Target, branched-chain-amino-acid transaminase from Verrucomicrobiales: MSSIVWLNGSLLPAAEARISPFDQGFLVGDGVFETLMARQSLPVAAGEHWRRLLNSCAKAGLEAPSENLFQAALQAVITANNLHDARLRVTLTRGESPPGSQSSLANQTFLATAVPLKPWPPVERVCLAPWTRNEKGALSGIKSLSYAENLMALAHARSLGCGEALLADTRGELCEGTGSNVFLVVAGRLITPPLSSGCLAGVTRALVLEACRREGLAVSEKPVPLDCLQDCEELFLTSSTREVHPVSQVDERLLTAPGPVTRQVMQAYASLLLSSSGT

Starting minibinder: DNSLKIEAEKLDDDTIKVKLEIDFGGVKIVLDFELNDKEDANSVLLKIEYEVDGKKKKISVFVFAFKDKNGEEVLEVIVSEDGVVKSEKVPL

The predicted pose of the binder on its target:
């Protein structure tokens, strides 16, 4: 079945979709994106993802779509592809507008896609990447199309039989995965790197923090020295499609996955999603 | 043959009146409703479940208004059932 995409206000087969060869997103990665999950043909956490897109656009000098247009584009591709559960992506580029110029939605490229959701394995294996996240970089905290370093780190992990790579910042403190945030249990305490580490303000990360707060599960956002990877009792990843994803191995070290704290977080997160699905 | 007929009229800056005639798999559905064309209420998603000969079927109907890249107001309707999709656009 040919995938149907939303491109600049049109629904059309992907094979017929055209991106300008002068599009700055293609040429230099001048764009931002969002990845969402859909369940029962409805986008999950669409409002949170739109708010992050709005922030990314403000930082990148792009005009964001209205929340209604964002949600309509997502629902259009879900419905047009007849998908029950899906991986959704929104990509917004500067289009052909000059580099560094103020841009408007009319001149930008706005692409939404939907594909069938593929399950992750029940647990994940990770490694520490040999490269750093620059927490002082201009793109820090932006879900940018300038993504090649993440892909290099992910390829490194996959060559070692891992499904994700963790990155440290320039201070030697744990930051995030290539496409995920990370949480650890150290000495019985649940911790996650703060946003000052340069990690993305993950939608799922934020929902996990809220779920923990609602259930009375203590969690701290604080710097995580890398040696915590050798000392942690449990580790899990968060992302929109992974949800709360237990880690069974960090480099050569085996971990219980899920451990008891991770299991409590998984339950708290699931409960949060059920209580908010009607809103 | 599957068919989708749309009648749409912008009543004021905030309201679009919509009438749909949907003929899918021999089942005819007529929907008559209004969209609130403000930024937070410009679409509707309907899931209609029904039975034919003891088999459960579901039609998804998504209706939305937006401005296209050229700034023109458009109403689009997507109907989907069992991998069969029909969509139509009308200007407002």
């Amino acid at each position: 079945m040919s995938s149907i995409v939303w491109l600049n206000g049109s629904l059309l087969p992907a094979a017929e979709a055209r991106i300008s060869p002068f599009d700055q997103g293609f040429l230099v990665g001048d764009g931002v994106f969002e990845t969402l999950m859909a369940r029962q043909s409805l986008p999950v956490a669409a409002g949170e993802h739109w708010r992050r897109l709005l922030n990314s656009c403000a930082k990148a000098g792009l005009e964001a779509p209205s929340e209604n247009l964002f949600q309509a584009a997502l629902q259009a591709v879900i419905t047009a592809n007849n998908l029950h559960d899906a991986r959704l992506r929104v990509t917004l580029t500067r289009g052909e507008s000059p580099p560094g110029s103020q841009s408007s939605l009319a001149n930008q490229t706005f692409l939404a896609t939907a594909v069938p959701l593929k399950p992750w394995p029940p647990v994940e294996r990770v490694c520490l990447a040999p490269w750093t996240r620059n927490e002082k970089g201009a793109l820090s905290g932006i879900k940018s199309l300038s993504y090649a370093e993440n892909l290099m780190a992910l390829a490194h992990a996959r060559s070692l039989g891992c499904g994700e790579a963790l990155l440290a910042d320039t201070r030697g403190e744990l930051c995030e995965g290539t496409g995920s945030n990370v949480f650890l249990v150290v000495a019985g305490r649940l911790i996650t790197p703060p946003l000052s580490s340069g990690c993305l303000a993950g939608v799922t990360r934020a929902l996990v923090l809220e779920a923990c707060r609602r259930e009375g599960l203590a969690v701290s956002e604080k710097p995580v020295p890398l040696d915590c990877l050798q000392d942690c009792e449990e580790l899990f990843l968060t992302s929109s499609t992974r949800e709360v994803h237990p880690v069974s191995q960090v480099d050569e070290r085996l971990l219980t996955a899920p451990g008891p704290v991770t299991r409590q977080v998984m339950q708290a997160y699931a409960s949060l999603l059920l209580s908010s699905s009607g809103t | 043959d599957n068919s989708l007929k749309i009648e749409a009229e912008k009543l004021d800056d905030d309201t679009i009146k919509v009438k749909l005639e949907i003929d899918f798999g021999g089942v005819k559905i007529v929907l008559d409703f209004e969209l609130n064309d403000k930024e937070d209420a410009n679409s509707v998603l309907l899931k209609i479940e029904y039975e034919v000969d003891g088999k459960k079927k579901k039609i998804s109907v998504f209706v939305f208004a937006f401005k296209d890249k050229n700034g023109e107001e458009v109403l689009e309707v997507i109907v989907s059932e069992d991998g069969v999709v029909k969509s139509e656009k009308v200007p407002l």

All structures and binding effects described here are predicted by computation, and none has been measured.

## Design 1: D40T + G83A

Binder loop residues Asp40 and Gly83 only graze the target, at Asn68 and Asn82 respectively. With both mutated, the binder is predicted to bind far more weakly than the starting design, which remains the reference for comparison. No reliable placement on the target emerges. Losing glycine's flexibility could strain its loop, but the effects of the two mutations cannot be separated.

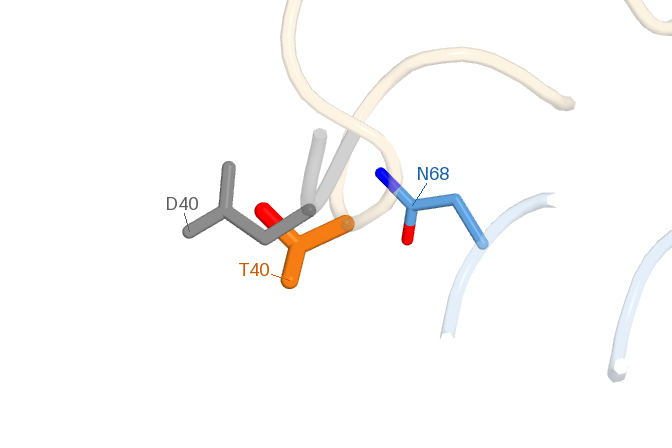
D40T overlaid on the reference pose near target Asn68, with the old side chain gray, the new one orange and the target blue. The close-ups each come from a single predicted structure, whose polar contacts are dashed; only those that persist from model to model count as bonds in the text.

## Design 2: F62Y

Phe62, on binder strand 5, lies against the target helix carrying Ala72, Gln75, Ala76 and Thr79. Computed binding is about the same with tyrosine, and the reference stays. The binder has moved, however: Tyr62 now meets target Val186 and Cys228 and hydrogen-bonds to Asp231. The similar outcome therefore does not show that the original site accepts a hydroxyl.

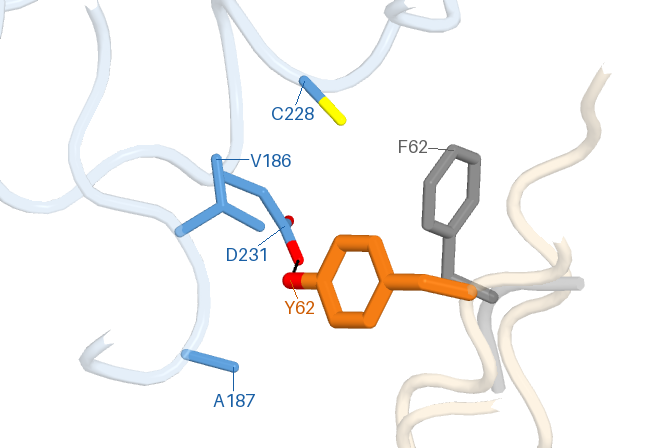
F62Y with target Val186, Ala187, Cys228 and Asp231, the old binder overlaid on the new pose.

## Design 3: K47F

Lys47, on binder strand 4, hydrogen-bonds to the backbone of target Gln40. Phenylalanine here is expected to help, and this design becomes the reference. The ring rests against Ser41 in the same target loop, while binder Ala41 gains contact with target Asn68. Packing may be worth more here than an exposed hydrogen bond from a flexible lysine, which must compete with water.

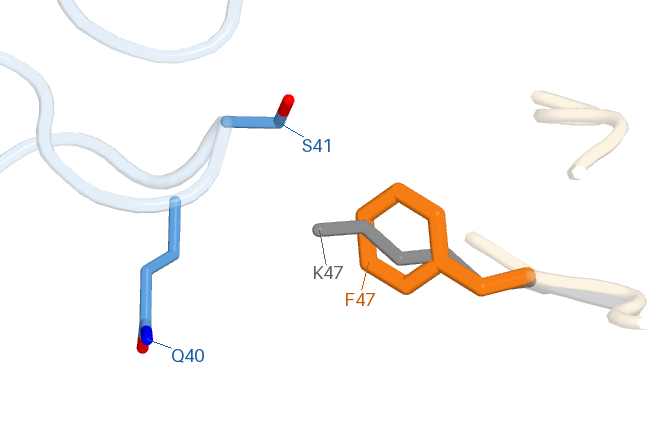
K47F beside target Gln40 and Ser41.

## Design 4: F62H + F66A

Both mutations fall on binder strand 5, where Phe62 covers target Ala72, Gln75, Ala76 and Thr79, and Phe66 meets target Trp6 and Gly9. Computed binding goes down sharply, and the pair is dropped. The binder has no dependable pose. Making one ring polar and removing the other probably costs much hydrophobic packing, though each mutation's share is unknown.

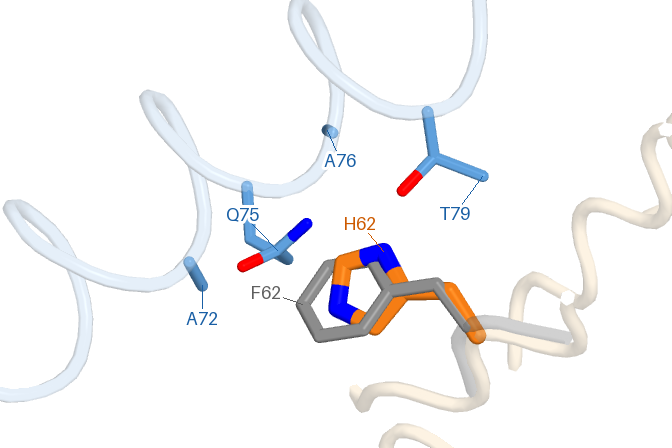
F62H superimposed on the reference pose, with target Ala72, Gln75, Ala76 and Thr79.

## Design 5: F66Y

This mutation adds a hydroxyl to binder Phe66, which sits against target Trp6 and Gly9. It is expected to hurt badly and is not kept. The bound arrangement becomes too uncertain to assign contacts. One possibility is that the hydroxyl is costly to strip of water or to accommodate beside the target's tryptophan.

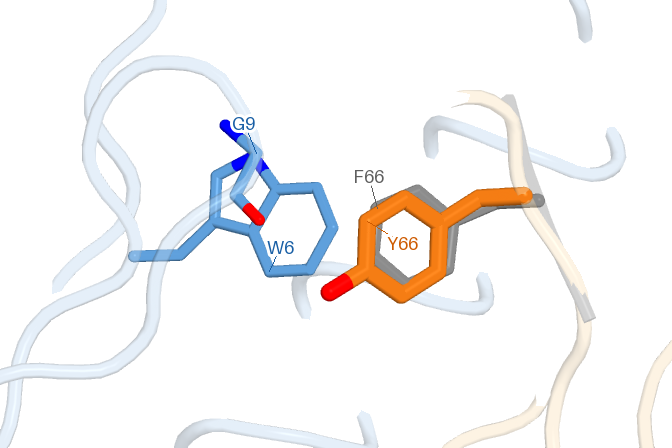
F66Y laid over the reference pose, next to target Trp6 and Gly9.

## Design 6: F62L

Leucine replaces the binder ring that spans target Ala72, Gln75, Ala76 and Thr79. The design is predicted to bind much more weakly, so Phe62 stays. No trustworthy complex is found. Since leucine is also hydrophobic, the loss suggests that this helix face needs the breadth and flatness of a phenyl ring over its small alanines.

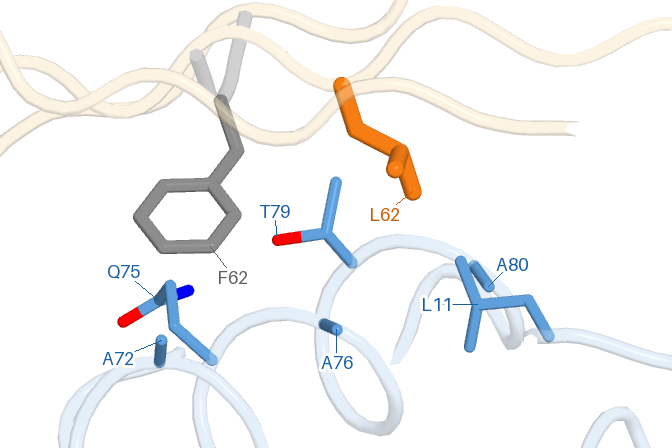
F62L with target Leu11, Ala72, Gln75, Ala76, Thr79 and Ala80.

## Design 7: L45M + F66Y

Leu45, on binder strand 4, contacts target Gln75, and binder Phe66 contacts target Trp6 and Gly9. Computed binding goes far down, and neither mutation is retained. The binder again lacks a reliable position. F66Y alone does the same in design 5, so this says little about methionine at position 45.

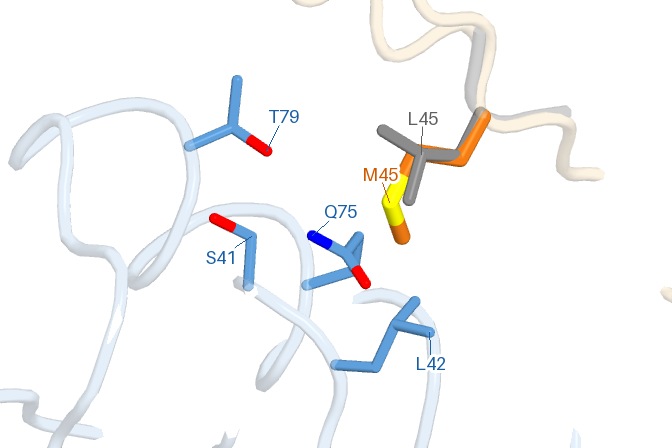
L45M overlaid on the reference pose, among target Ser41, Leu42, Gln75 and Thr79.

## Design 8: V85L

Val85, on binder strand 7, touches Ala80 of the target helix. Leucine is expected to hurt severely, leaving the reference unchanged. There is no credible pose from which to read a cause. Valine's compact, beta-branched shape favors strands, and the longer leucine might crowd the helix.

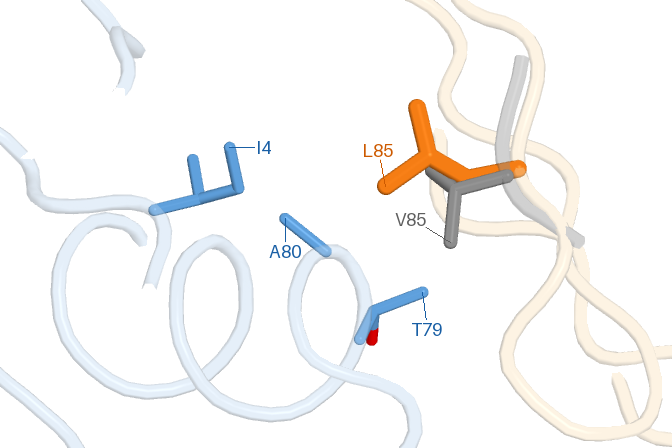
V85L superimposed on the reference pose, near target Ile4, Thr79 and Ala80.

## Design 9: D82N

Binder Asp82 lies in a loop and brushes target Asn82, which happens to share its number. With the charge removed, the binder is predicted to bind more weakly, so aspartate is kept. The new asparagine makes the same marginal contact, which leaves the loss unexplained.

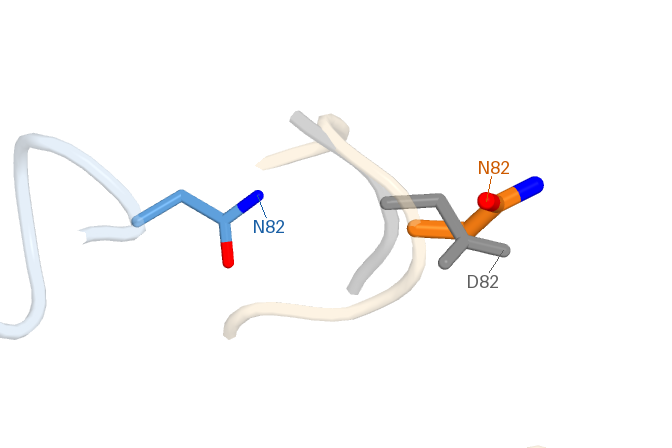
The binder's D82N mutation beside target Asn82.

## Design 10: E76W

Glu76, on binder strand 6, leans against target Leu11. Computed binding goes up with tryptophan, and E76W joins K47F in the reference. Trp76 covers both Ser10 and Leu11 of the target, and its broad ring probably suits the leucine better than a carboxylate does.

Other contacts shift too. Binder Phe64 reaches target Ala72, binder Asp40 trades a hydrogen bond to target Ser66 for packing against Asn68, and binder Ala41 leaves target Asn68 and Leu69.

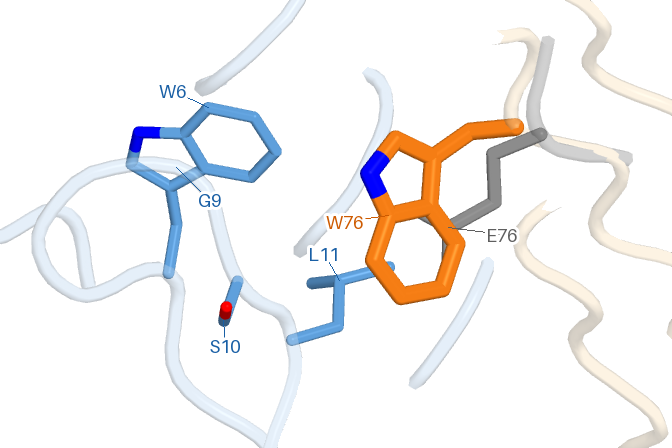
E76W with target Trp6, Gly9, Ser10 and Leu11.

## Design 11: S60N + F66Y

On binder strand 5, Ser60 just reaches target Thr79, while Phe66 rests on target Trp6 and Gly9. Together the mutations are expected to hurt, and both are discarded. Asn60 skims target Ser41, Thr79 and Asn82. Tyr66 keeps the ring's contacts and hydrogen-bonds to the Gly9 backbone. That bond may not repay the cost of desolvating the hydroxyl, in line with design 5, although S60N could also contribute.

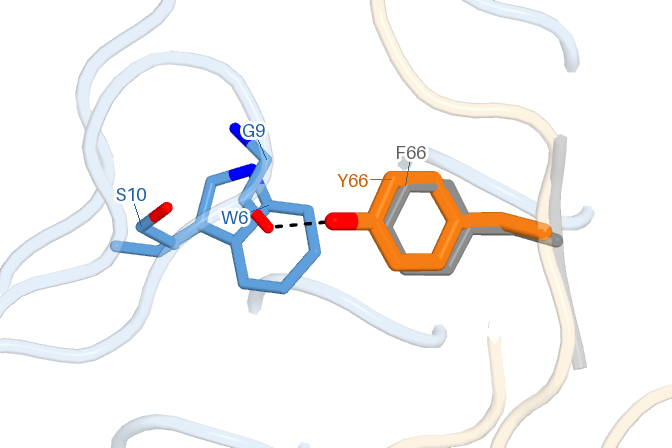
F66Y alongside target Trp6, Gly9 and Ser10.

## Design 12: E39G

Glu39 sits in a binder loop and has no lasting contact with the target. Computed binding is essentially unchanged with glycine, and the reference keeps Glu39. Gly39 is equally uninvolved, while contact with target Asn68 passes from binder Asp40 to Ala41. The side chain seems to matter little in this setting.

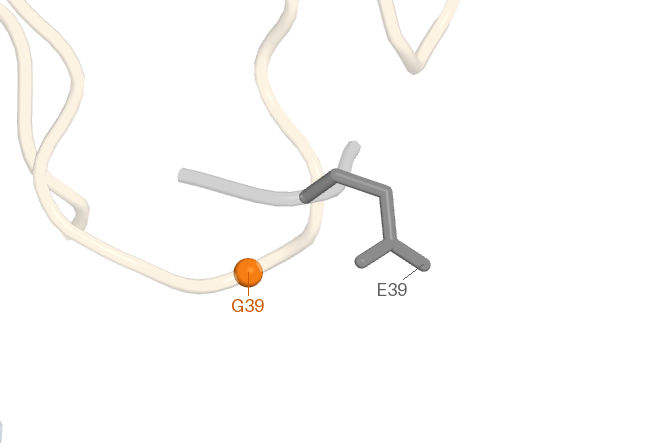
E39G, with the old binder overlaid on the new pose and no target residue near enough to draw.

## Design 13: K67T + S87I

Neither Lys67 on binder strand 5 nor Ser87 on strand 7 touches the target consistently. The double mutant is predicted to bind far more tightly and becomes the reference. Thr67 remains out of contact, but Ile87 settles against target Ile4, Leu11 and Ala80. Elsewhere, binder Glu39 gains a hydrogen bond to target Asn68, and binder Ala41 returns to target Asn68 and Leu69 as Asp40 withdraws.

Covering a hydrophobic patch with isoleucine is a plausible source of the gain, but neither mutation is tested alone.

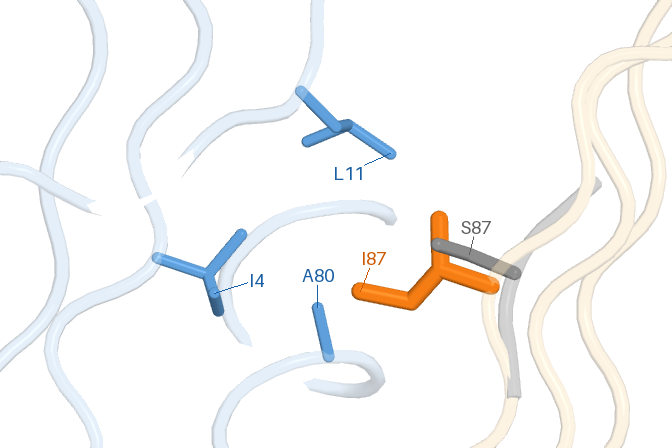
S87I with target Ile4, Leu11 and Ala80.

## Design 14: E81D + D82G

Binder Glu81, on strand 6, and the adjoining loop residue Asp82 both make only glancing contact with target Asn82. The pair is expected to make no real difference and is not adopted. Asp81 loses touch with the target, and Gly82 stays marginal. Binder Ser80 now hydrogen-bonds to target Asn82, giving up its packing there and its bond to the Thr79 backbone. These peripheral changes may roughly cancel.

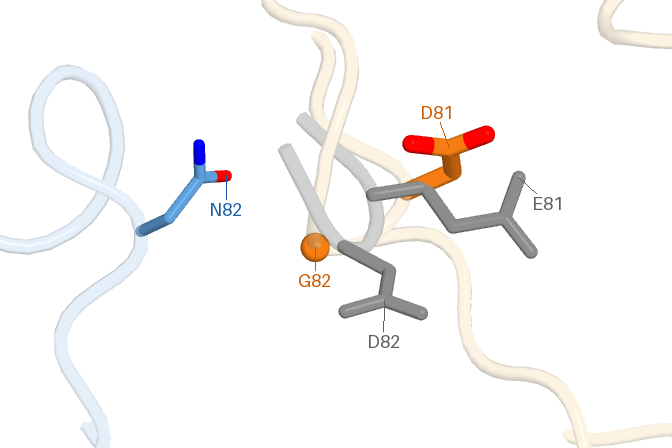
E81D + D82G near target Asn82.

## Design 15: I78V + D82L

Ile78, on binder strand 6, bridges target Leu11 and the helix residues Ala76, Thr79 and Ala80, while binder Asp82 grazes target Asn82. Computed binding goes down, and the reference holds. Val78 reaches only Thr79 and Ala80, and Leu82 finds no firmer contact. Binder Glu39 and Asn42 also lose their hydrogen bonds to target Asn68, and Ala41 parts from target Leu69. Valine's shorter reach is a likely cause, though D82L cannot be excluded.

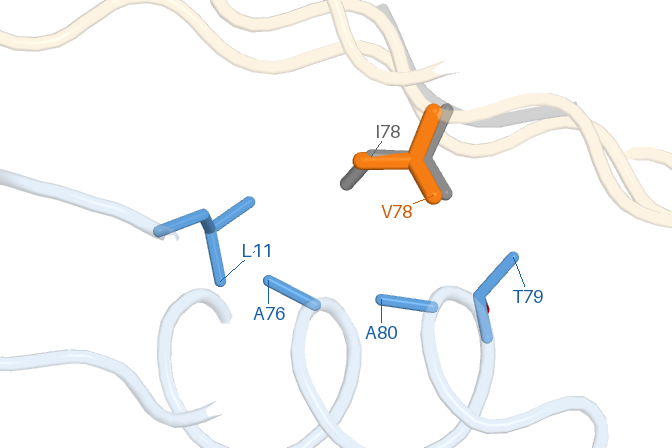
I78V among target Leu11, Ala76, Thr79 and Ala80.

## Design 16: I87V

This mutation shortens binder Ile87, which contacts target Ile4, Leu11 and Ala80. Predicted binding stays about level, and isoleucine remains in the reference. Val87 touches only Leu11. A beta-branched hydrophobic residue against that leucine may be enough, with the further reach to Ile4 and Ala80 adding little.

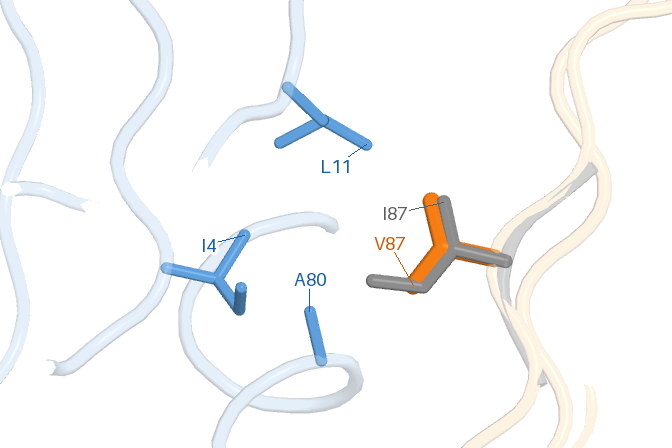
I87V beside target Ile4, Leu11 and Ala80.

## Design 17: F66L

In the reference, binder Phe66 lies against target Trp6, Gly9 and Leu69. The leucine variant is predicted to bind more weakly and is set aside. Leu66 retains only Trp6. Binder Glu39 also loses its hydrogen bond to target Asn68, and binder Ala41 separates from target Asn68 and Leu69. The phenyl ring probably spans the target's strand and helix in a way leucine cannot.

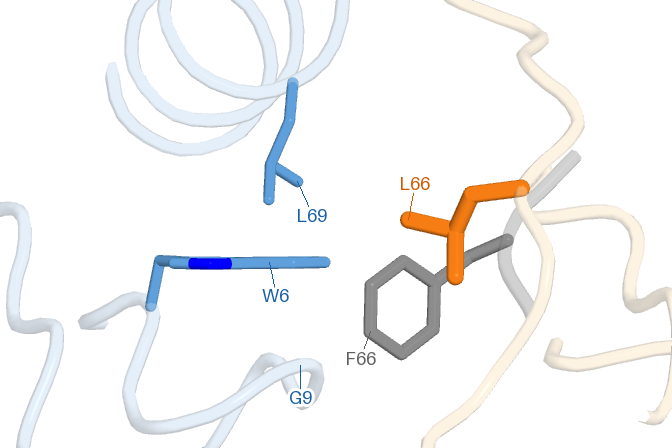
F66L with target Trp6, Gly9 and Leu69.

## The final design

The best design carries K47F + K67T + E76W + S87I and is predicted to bind far more tightly than the start, with a confidently modelled interface.

Its sequence: DNSLKIEAEKLDDDTIKVKLEIDFGGVKIVLDFELNDKEDANSVLLFIEYEVDGKKKKISVFVFAFTDKNGEEVLWVIVSEDGVVKIEKVPL

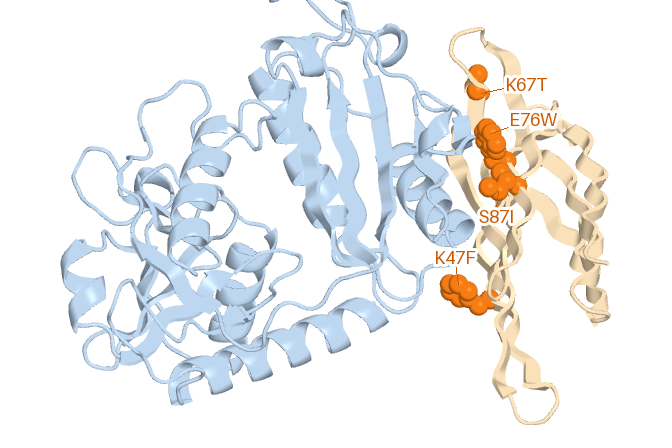
The final complex, with the target pale blue, the binder pale orange and side chains that differ from the start as orange spheres.

## What this target wants from a binder

The predictions favor a beta sheet that lays hydrophobic side chains across the target helix from Asn68 to Ala80 and the neighboring strand residues Ile4, Trp6 and Leu11. Binder Phe62, Phe64 and Phe66 form its center. Phenylalanine is preferred at 62 and 66, while Phe64, against target Trp6, Ala72 and Ala76, is never varied.

Around target Leu11, they favor binder tryptophan at 76, probably isoleucine at 78, and isoleucine or valine at 87, with compact Val85 against target Ala80. Phenylalanine at binder position 47 suits the target's Ser41 and Leu42 loop better than lysine, and binder Leu45 covers target Gln75. Hydrogen bonds line the edges, from binder Glu39 and Asn42 to target Asn68 and from binder Ser80 to the Thr79 backbone, though their individual worth is unknown.

The predictions argue against leucine at binder positions 62, 66 and 85, tyrosine at 66, and tyrosine at 62 if the site is to be preserved. Lightly contacting loops also call for care, since no design that alters binder position 39, 40, 82 or 83 raises computed binding, and several lower it.